# Changes to a minibinder for a staphylococcal Mga protein

The target is an Mga helix-turn-helix domain-containing protein from Staphylococcus, or possibly one domain of it.

Target sequence: MLIDKLEDYSIQIAELNRRKIRRQIEHLLKNVNLPSPLQHEFYKSQKAYILRVHIQKQALPYLLSFLSFHRITIYQVIRTKFENELFAIDQLAHIERRFDFYIDGLTDPFIKDKVIEVLHQGTKLQMKYTLRKNVLSLTSTLEDVGAILSLLSRHHIDIYQAYAPSQPQAHITRIS

Starting binder: NLEKKLKKMSIKELWKLYRRFRRAMYKAARELRKAKKAAAKNPSPDLEKKIKKLEKMIKKLEKILDMIKRVIFEKMS

In silico complex, binder last:
């Protein structure tokens, strides 16, 4: 709970390899006025283009919500020191994996109930999930995770990390 | 008219207002959960009326939160 502590977060965004999308985000971030200083850069890691931001933890959900409001699809958000745990964006984005969403206040029964309600409304599937402390874990495709993150943000749920842990069992491929 | 008043506020003031209304929505939802549990044990017309009032309040607060966030994000665009 350090108000002045800035940390680096790596944000994996759909189609960030496209210059048009990077220019759009650059324009959006030029005018952003969050309750935190913000520095950003784009770079290509081993596996994907990444938006890195230097921001206070408490303001990160507002940045994610702002990008989602402007139809930027966010797949993963992780502290940059753990960036090597991100998997490469598969162009076939249909691989089911376990994703952990770190949600502020998830231990509060109201926030917990709201998250569950939103998931049931938005996904139309009886999604298997677990809740532990401030972590929502669910099995989903990358495509659906982007939609879930956007949906939760629209319902005023503060997400400050969302990523697939690097455990082999979380990368089970669904055979159709 | 509310949206016009919001557009005149600073972004810093709007974030503060957003957090205040979100806290109010959480409080109303907690009261709704309590009322629904009580009604499940001992149904009454008074409890049903309270539940309906709380549901309306929560929907109104969600609309206000949507509006505040939209105004904030439009000011930042």
């Amino acid at each position: 709970m350090l108000i002045d502590k800035l940390e680096d977060y790596s944000i994996q965004i759909a189609e960030l390899n496209r210059r048009k999308i990077r220019r759009q985000i650059e324009h959006l971030l030029k005018n952003v006025n969050l309750p935190s200083p913000l520095q950003h850069e784009f770079y290509k890691s081993q596996k994907a283009y990444i938006l890195r931001v230097h921001i206070q933890k408490q303001a990160l959900p507002y940045l994610l919500s702002f990008l989602s409001f402007h139809r930027i699809t966010i797949y993963q958000v992780i502290r940059t020191k753990f960036e090597n745990e991100l998997f490469a964006i598969d162009q076939l984005a249909h691989i089911e994996r376990r994703f952990d969403f770190y949600i502020d206040g998830l231990t509060d029964p109201f926030i917990k109930d709201k998250v569950i309600e939103v998931l049931h409304q938005g996904t139309k599937l009886q999604m298997k999930y677990t809740l532990r402390k401030n972590v929502l874990s669910l099995t989903s495709t990358l495509e659906d995770v982007g939609a879930i993150l956007s949906l939760l943000s629209r319902h005023h749920i503060d997400i400050y990390q969302a990523y697939a842990p690097s455990q082999p069992q979380a990368h089970i491929t669904r055979i159709s | 008219n509310l949206e016009k008043k919001l557009k005149k506020m600073s972004i810093k003031e709007l974030w503060k207002l957003y957090r205040r209304f979100r806290r109010a929505m959480y409080k109303a939802a907690r009261e709704l959960r309590k009322a629904k549990k009580a009604a499940a044990k001992n149904p009454s017309p008074d409890l049903e009326k309270k539940i309906k009032k709380l549901e309306k309040m929560i929907k109104k607060l969600e609309k206000i939160l949507d509006m505040i966030k939209r105004v904030i994000f439009e000011k930042m665009s």

All structures and effects on binding here are a model's predictions, and none has been measured.

## Phe73 to Asn

We begin by changing Phe73, which lies in the binder's third helix against the target's Ser65, Phe66 and Phe69, to Asn. Predicted binding is greatly reduced relative to the parent, the best design so far. The variant cannot be placed reliably on the target, probably because a small amide is a poor partner for this aromatic patch.

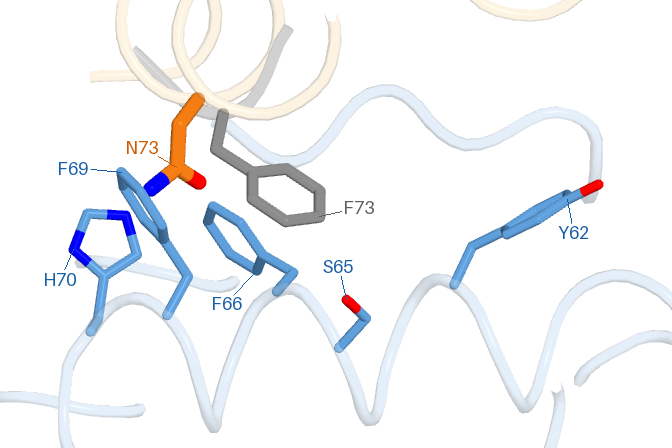
Phe73 to Asn near target Ser65, Phe66 and Phe69, with the old side chain gray, the new one orange and the target's residues blue. In every panel, a dashed line is a polar contact in that particular model; a bond that most other predictions lack is treated as absent in the text.

## Tyr18 to Phe

Tyr18, in the binder's second helix, rests on the target's His156 and hydrogen bonds to it. Changing it to Phe is expected to reduce affinity. The binding mode becomes uncertain, and since only the hydroxyl is gone, that hydrogen bond likely matters.

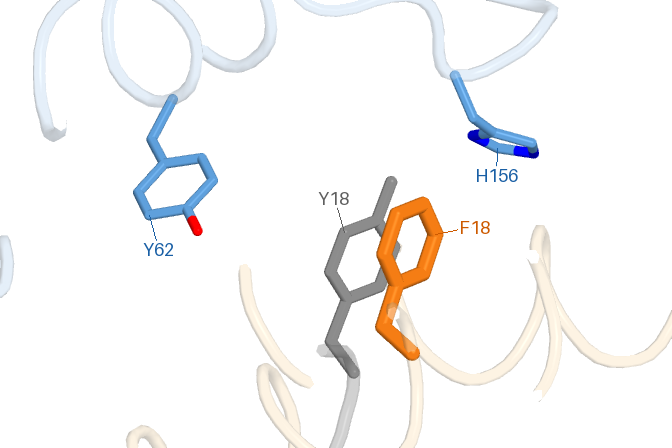
Tyr18 to Phe, with target Tyr62 and His156.

## Met25 to Phe and Phe73 to Thr

Binder Met25, which grazes target Phe110, becomes Phe, while Phe73 on the Phe66 and Phe69 patch becomes Thr. Predicted binding falls sharply, and no dependable pose emerges. Losing the ring at 73 is a plausible cause, but the two changes cannot be separated.

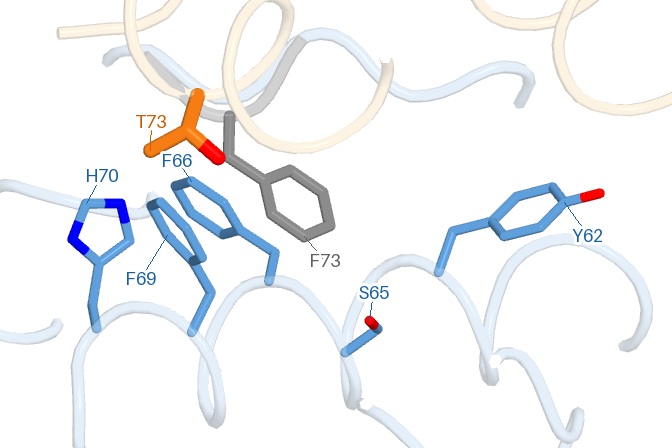
Phe73 to Thr, overlaid on the parent's pose near target Ser65, Phe66 and Phe69.

## Arg22 to Trp

Binder Arg22 forms a salt bridge with the target's Asp158 and hydrogen bonds to the His156 backbone. With Trp here, predicted binding is reduced. The model is unsure where the variant sits; presumably a neutral indole cannot replace a long cation beside this acidic loop.

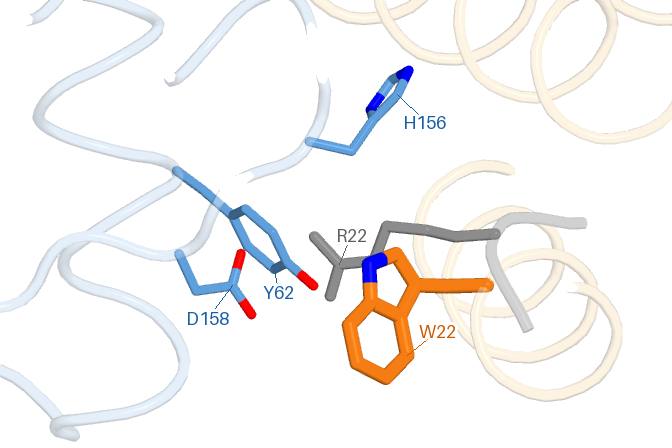
Arg22 to Trp, with target Tyr62, His156 and Asp158.

## Ile11 to Leu

Swapping binder Ile11, which leans on target Asn33, for Leu leaves predicted binding essentially unchanged. Leu makes the same contact, although binder Trp15 loses its hydrogen bond to the Asn33 backbone. Either aliphatic shape seems adequate, and the parent stays.

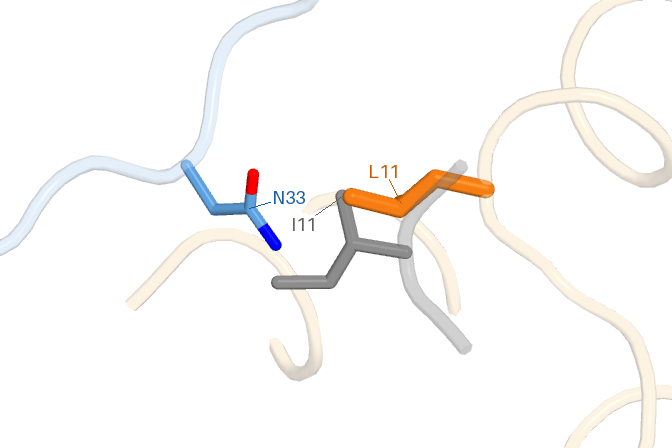
Ile11 to Leu beside target Asn33.

## Met25 to Tyr and Arg33 to Glu

Here binder Met25, at the edge of target Phe110, becomes Tyr, and binder Arg33, against target Pro109, becomes Glu. The pair is expected to reduce affinity. Tyr25 reaches target Lys114, but Glu33 finds no lasting partner and Trp15 again loses its hydrogen bond. Glu may be unwelcome near the target's acidic residues, though either change could be responsible.

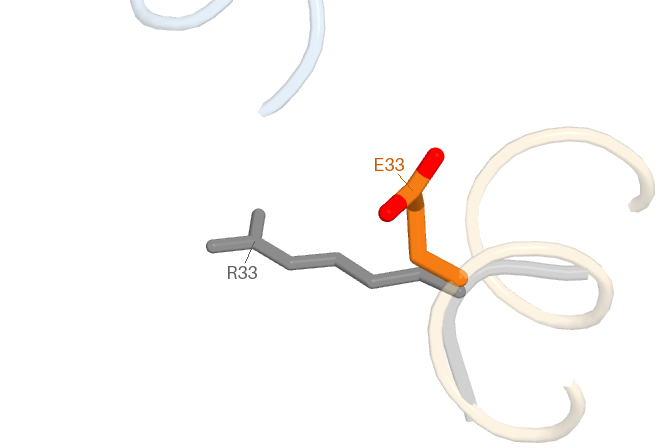
Arg33 to Glu, with no target residue close enough to draw.

## Trp15 to Met

Binder Trp15 covers the target's Pro35 and Tyr62 and hydrogen bonds to the backbone of its Asn33. Changing it to Met is expected to enhance affinity substantially, and this variant becomes the parent.

Met keeps the packing without the hydrogen bond. The binder's Ile11 now reaches Pro35, Arg22 settles against His156 and Arg23 pairs with Asp108, while Ala29 and Arg33 leave Phe110 and Pro109. A slimmer, flexible side chain may let the whole helix seat better.

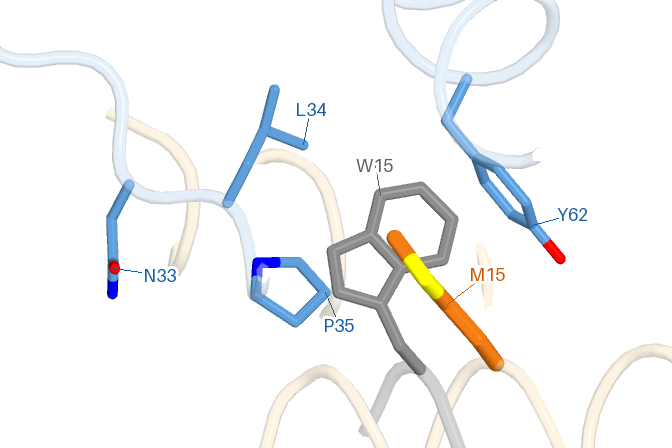
Trp15 to Met, with target Asn33, Leu34, Pro35 and Tyr62.

## Asp66 to Tyr

Binder Asp66, which hydrogen bonds to target His156 from the third helix, becomes Tyr. Predicted binding is much reduced. Tyr only brushes the histidine, and the binder also loses Tyr18's contact with Tyr62 and Arg30's salt bridge to Asp113. The site probably needs a compact hydrogen-bonding partner.

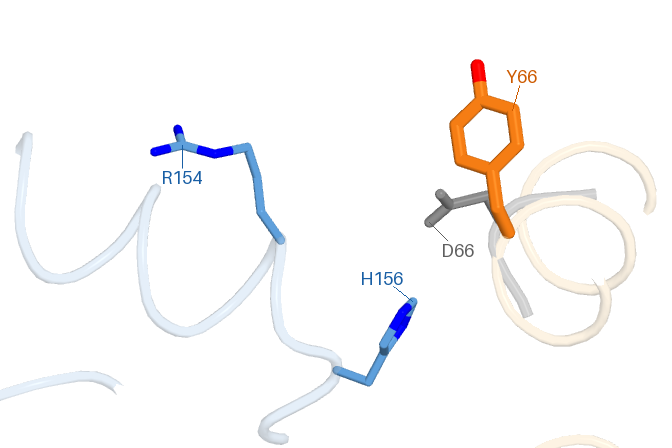
Asp66 to Tyr, with target Arg154 and His156.

## Arg19 to Phe

Binder Arg19 makes only glancing contact with target Tyr62. Replacing it with Phe is expected to reduce affinity greatly. The model offers no trustworthy pose, and the old contact does not explain so large a loss.

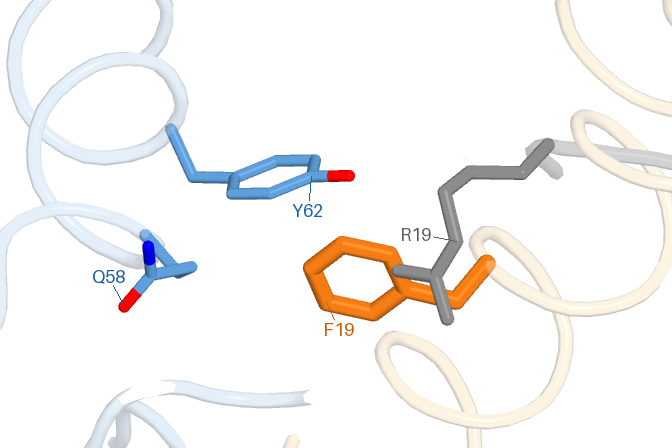
Arg19 to Phe near target Gln58 and Tyr62.

## Lys12 to Arg and Arg33 to Val

Binder Lys12, just touching target Pro35, becomes Arg, and Arg33, now salt-bridged to target Asp113, becomes Val. Predicted binding is about the same, so neither is kept. Arg12 lies against Pro35 and hydrogen bonds to its backbone, Val33 makes no persistent contact, and binder Arg30 takes over Asp108 from Arg23. Gains and losses may cancel.

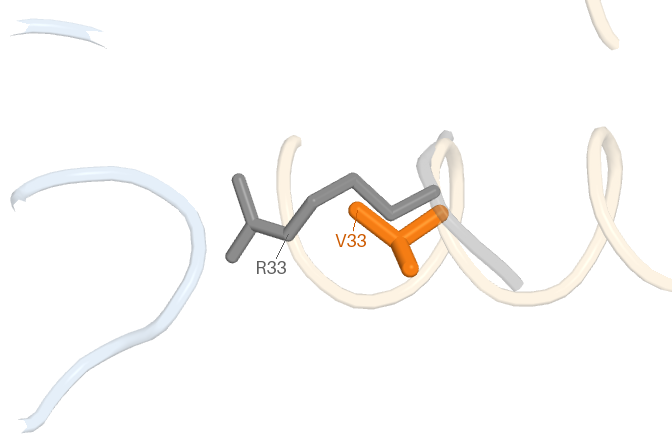
Arg33 to Val, with no target residue within drawing range.

## Tyr26 to Phe

Binder Tyr26 lies across the target's Phe110, Ile111 and Lys114 and hydrogen bonds to the His156 backbone. With Phe instead, predicted binding is effectively unchanged, and Tyr stays. The packing survives without the hydrogen bond, so this hydroxyl, unlike that of Tyr18, looks dispensable.

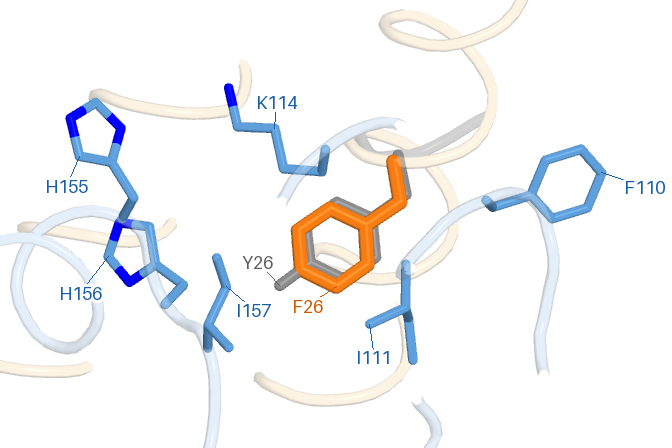
Tyr26 to Phe, with target Phe110, Ile111, Lys114 and His156.

## Arg23 to Glu and Lys75 to Gln

Binder Arg23, which pairs with target Asp108 and touches Phe110, becomes Glu; Lys75, whose backbone hydrogen bonds to target Asn33, becomes Gln. No appreciable shift in affinity is expected, and the parent stands. Gln75 keeps the backbone bond. Glu23 disengages, but Arg30 picks up Asp108, which may compensate.

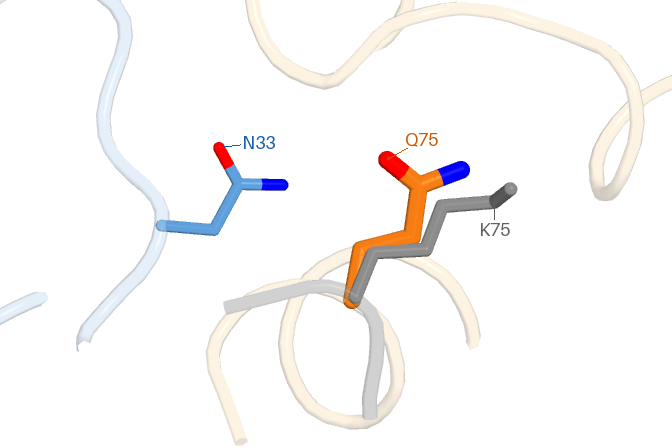
Lys75 to Gln beside target Asn33.

## Arg22 to Phe

Binder Arg22, now lying on target His156 as well as bonding to its backbone and to Asp158, becomes Phe. Predicted binding drops steeply. Phe contacts target Ile111 instead, and neighboring contacts rearrange. Together with the Trp variant, this suggests that aromatic packing cannot replace the arginine's charge and hydrogen bonding.

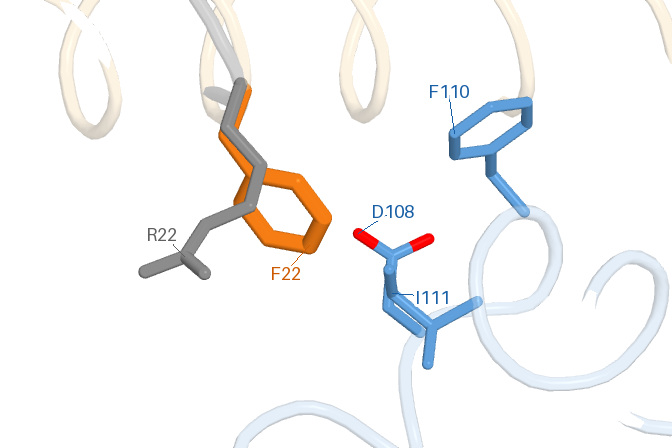
Arg22 to Phe, with target Asp108, Phe110 and Ile111.

## Arg30 to Tyr and Glu62 to Asp

Binder Arg30, which touches target Phe110 and pairs with Asp113, becomes Tyr, while binder Glu62, paired with target Lys114, shortens to Asp. Predicted binding holds level, and neither change is adopted. Tyr30 rests on Phe110 and Asp113, and Asp62 only skims His156. Both salt bridges appear expendable, unless the new packing offsets their loss.

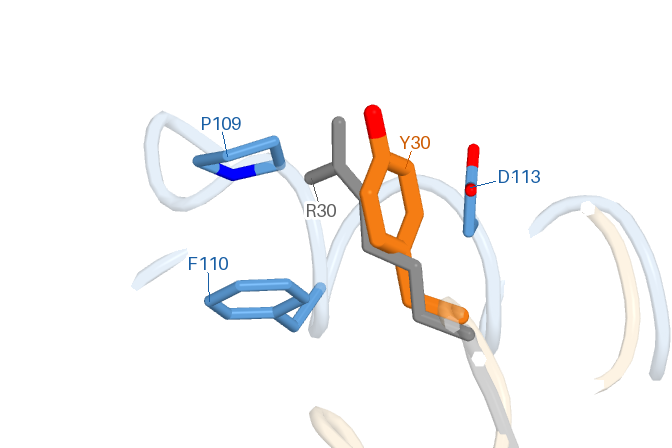
Arg30 to Tyr, with target Pro109, Phe110 and Asp113.

## Met15 to Trp and Phe73 to Ile

Binder Met15, on target Pro35 and Tyr62, returns to Trp, and Phe73, on target Ser65, Phe66 and Phe69, becomes Ile. Together they are expected to reduce affinity markedly. Trp adds a contact with target Ala59, but binder Ile11 loses Pro35, and Ile73 retains only Phe69. Undoing Met15 could explain the decline by itself, so the cost of Ile is unclear.

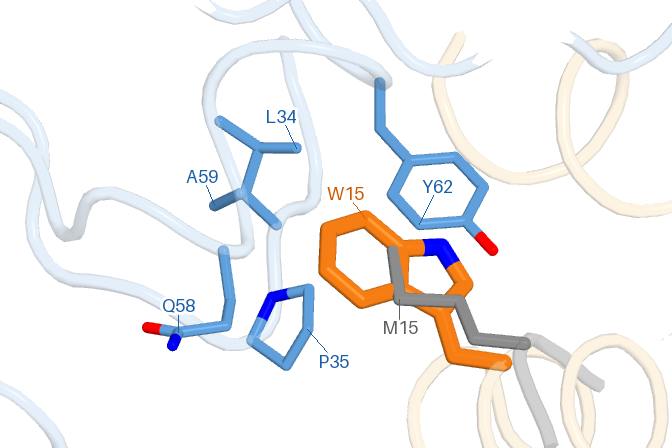
Met15 to Trp, with target Pro35, Ala59 and Tyr62.

## Ala29 to Gly

Binder Ala29, in the second helix and in marginal contact with target Glu117, becomes Gly. Predicted binding is improved, making this the new parent. Gly itself only grazes target Phe110, but binder Arg30 replaces Arg23 on Asp108, and Arg33 regains Pro109. Glycine usually destabilizes a helix, yet losing the methyl may allow a better fit here. Similar shifts accompanied neutral variants, so the contacts do not fully explain the gain.

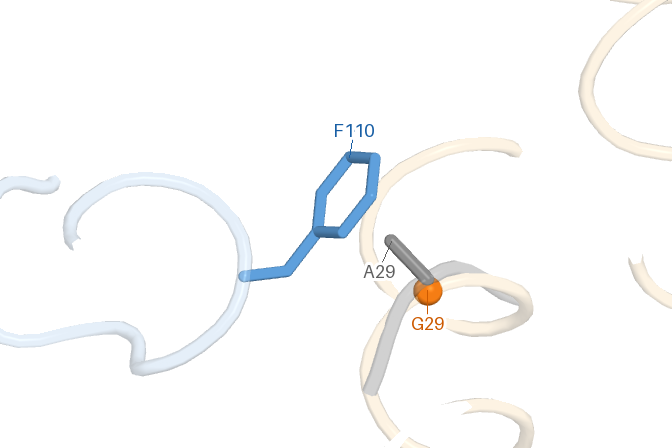
Ala29 to Gly beside target Phe110.

## Tyr26 to Asn and Phe73 to His

Binder Tyr26, which lies on target Phe110 and Ile111 and bonds to the His156 backbone, becomes Asn. Phe73, on target Ser65, Phe66 and Phe69, becomes His. The combination is expected to enhance affinity, and both changes pass into the parent.

Asn26 keeps the packing without the hydrogen bond. His73 keeps its neighbors and adds a hydrogen bond to Ser65, while binder Ile11 slips off Pro35. Imidazole may suit this site by being both a flat ring and a polar partner, but neither change is tested alone.

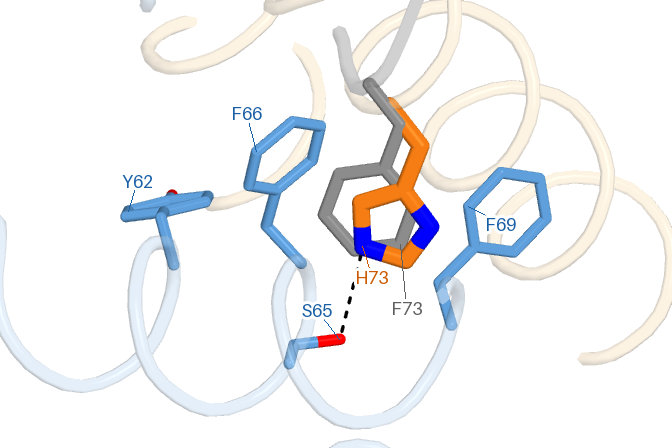
Phe73 to His, with target Tyr62, Ser65, Phe66 and Phe69.

## Glu48 to Leu

Glu48, in the binder's third helix, has no consistent contact with the target. Changing it to Leu makes no real difference to predicted binding, and it is not kept. Leu also stays clear of the target, which likely explains the indifference.

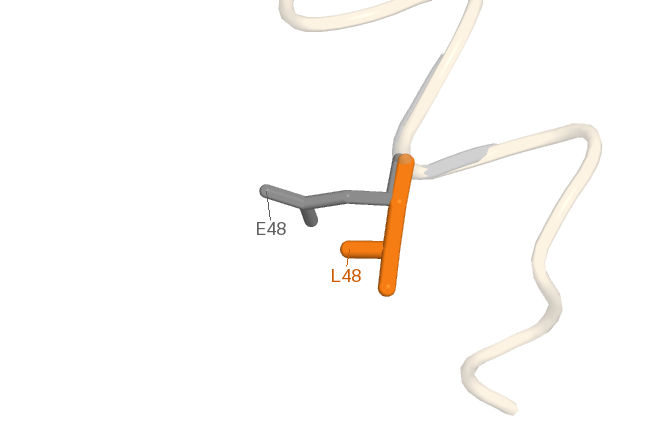
Glu48 to Leu, with no target residue near enough to show.

## The resulting design

The best design carries Trp15 to Met, Tyr26 to Asn, Ala29 to Gly and Phe73 to His. Its predicted binding is greatly improved over the start, and its interface is modelled with confidence.

Final binder: NLEKKLKKMSIKELMKLYRRFRRAMNKAGRELRKAKKAAAKNPSPDLEKKIKKLEKMIKKLEKILDMIKRVIHEKMS

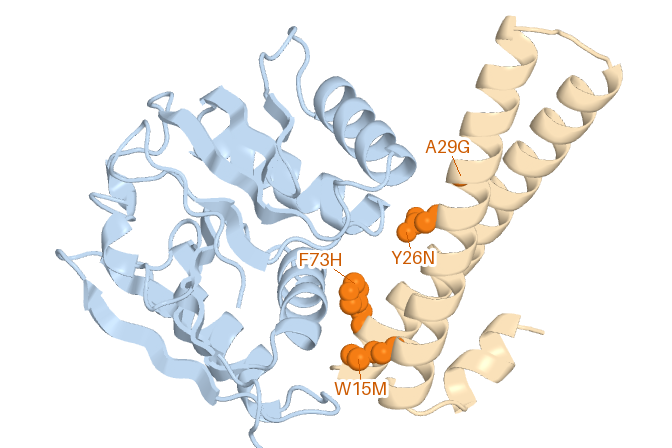
The final complex, with the target pale blue, the binder pale orange and the changed side chains as orange spheres.

## What this target wants

The predictions favor a polar grip on the target's His156 and Asp158 loop: Tyr at binder position 18, Arg at 22 and Asp at 66, with Leu65 packing alongside. On the target's Ser65, Phe66 and Phe69 they favor a flat ring at 73, either Phe or His, with binder Met76 also covering Phe66. Against target Pro35 and Tyr62, flexible Met at 15 is preferred to Trp.

The binder's contacts around target Asp108 to Lys114 look more forgiving. Position 26 accepts Tyr, Phe or, alongside His73, Asn; Gly is favored over Ala at 29; and the salt bridges can be rearranged. The predictions argue against removing the Tyr18 hydroxyl, placing Asn at 73, or putting aromatic side chains at 19, 22 or 66.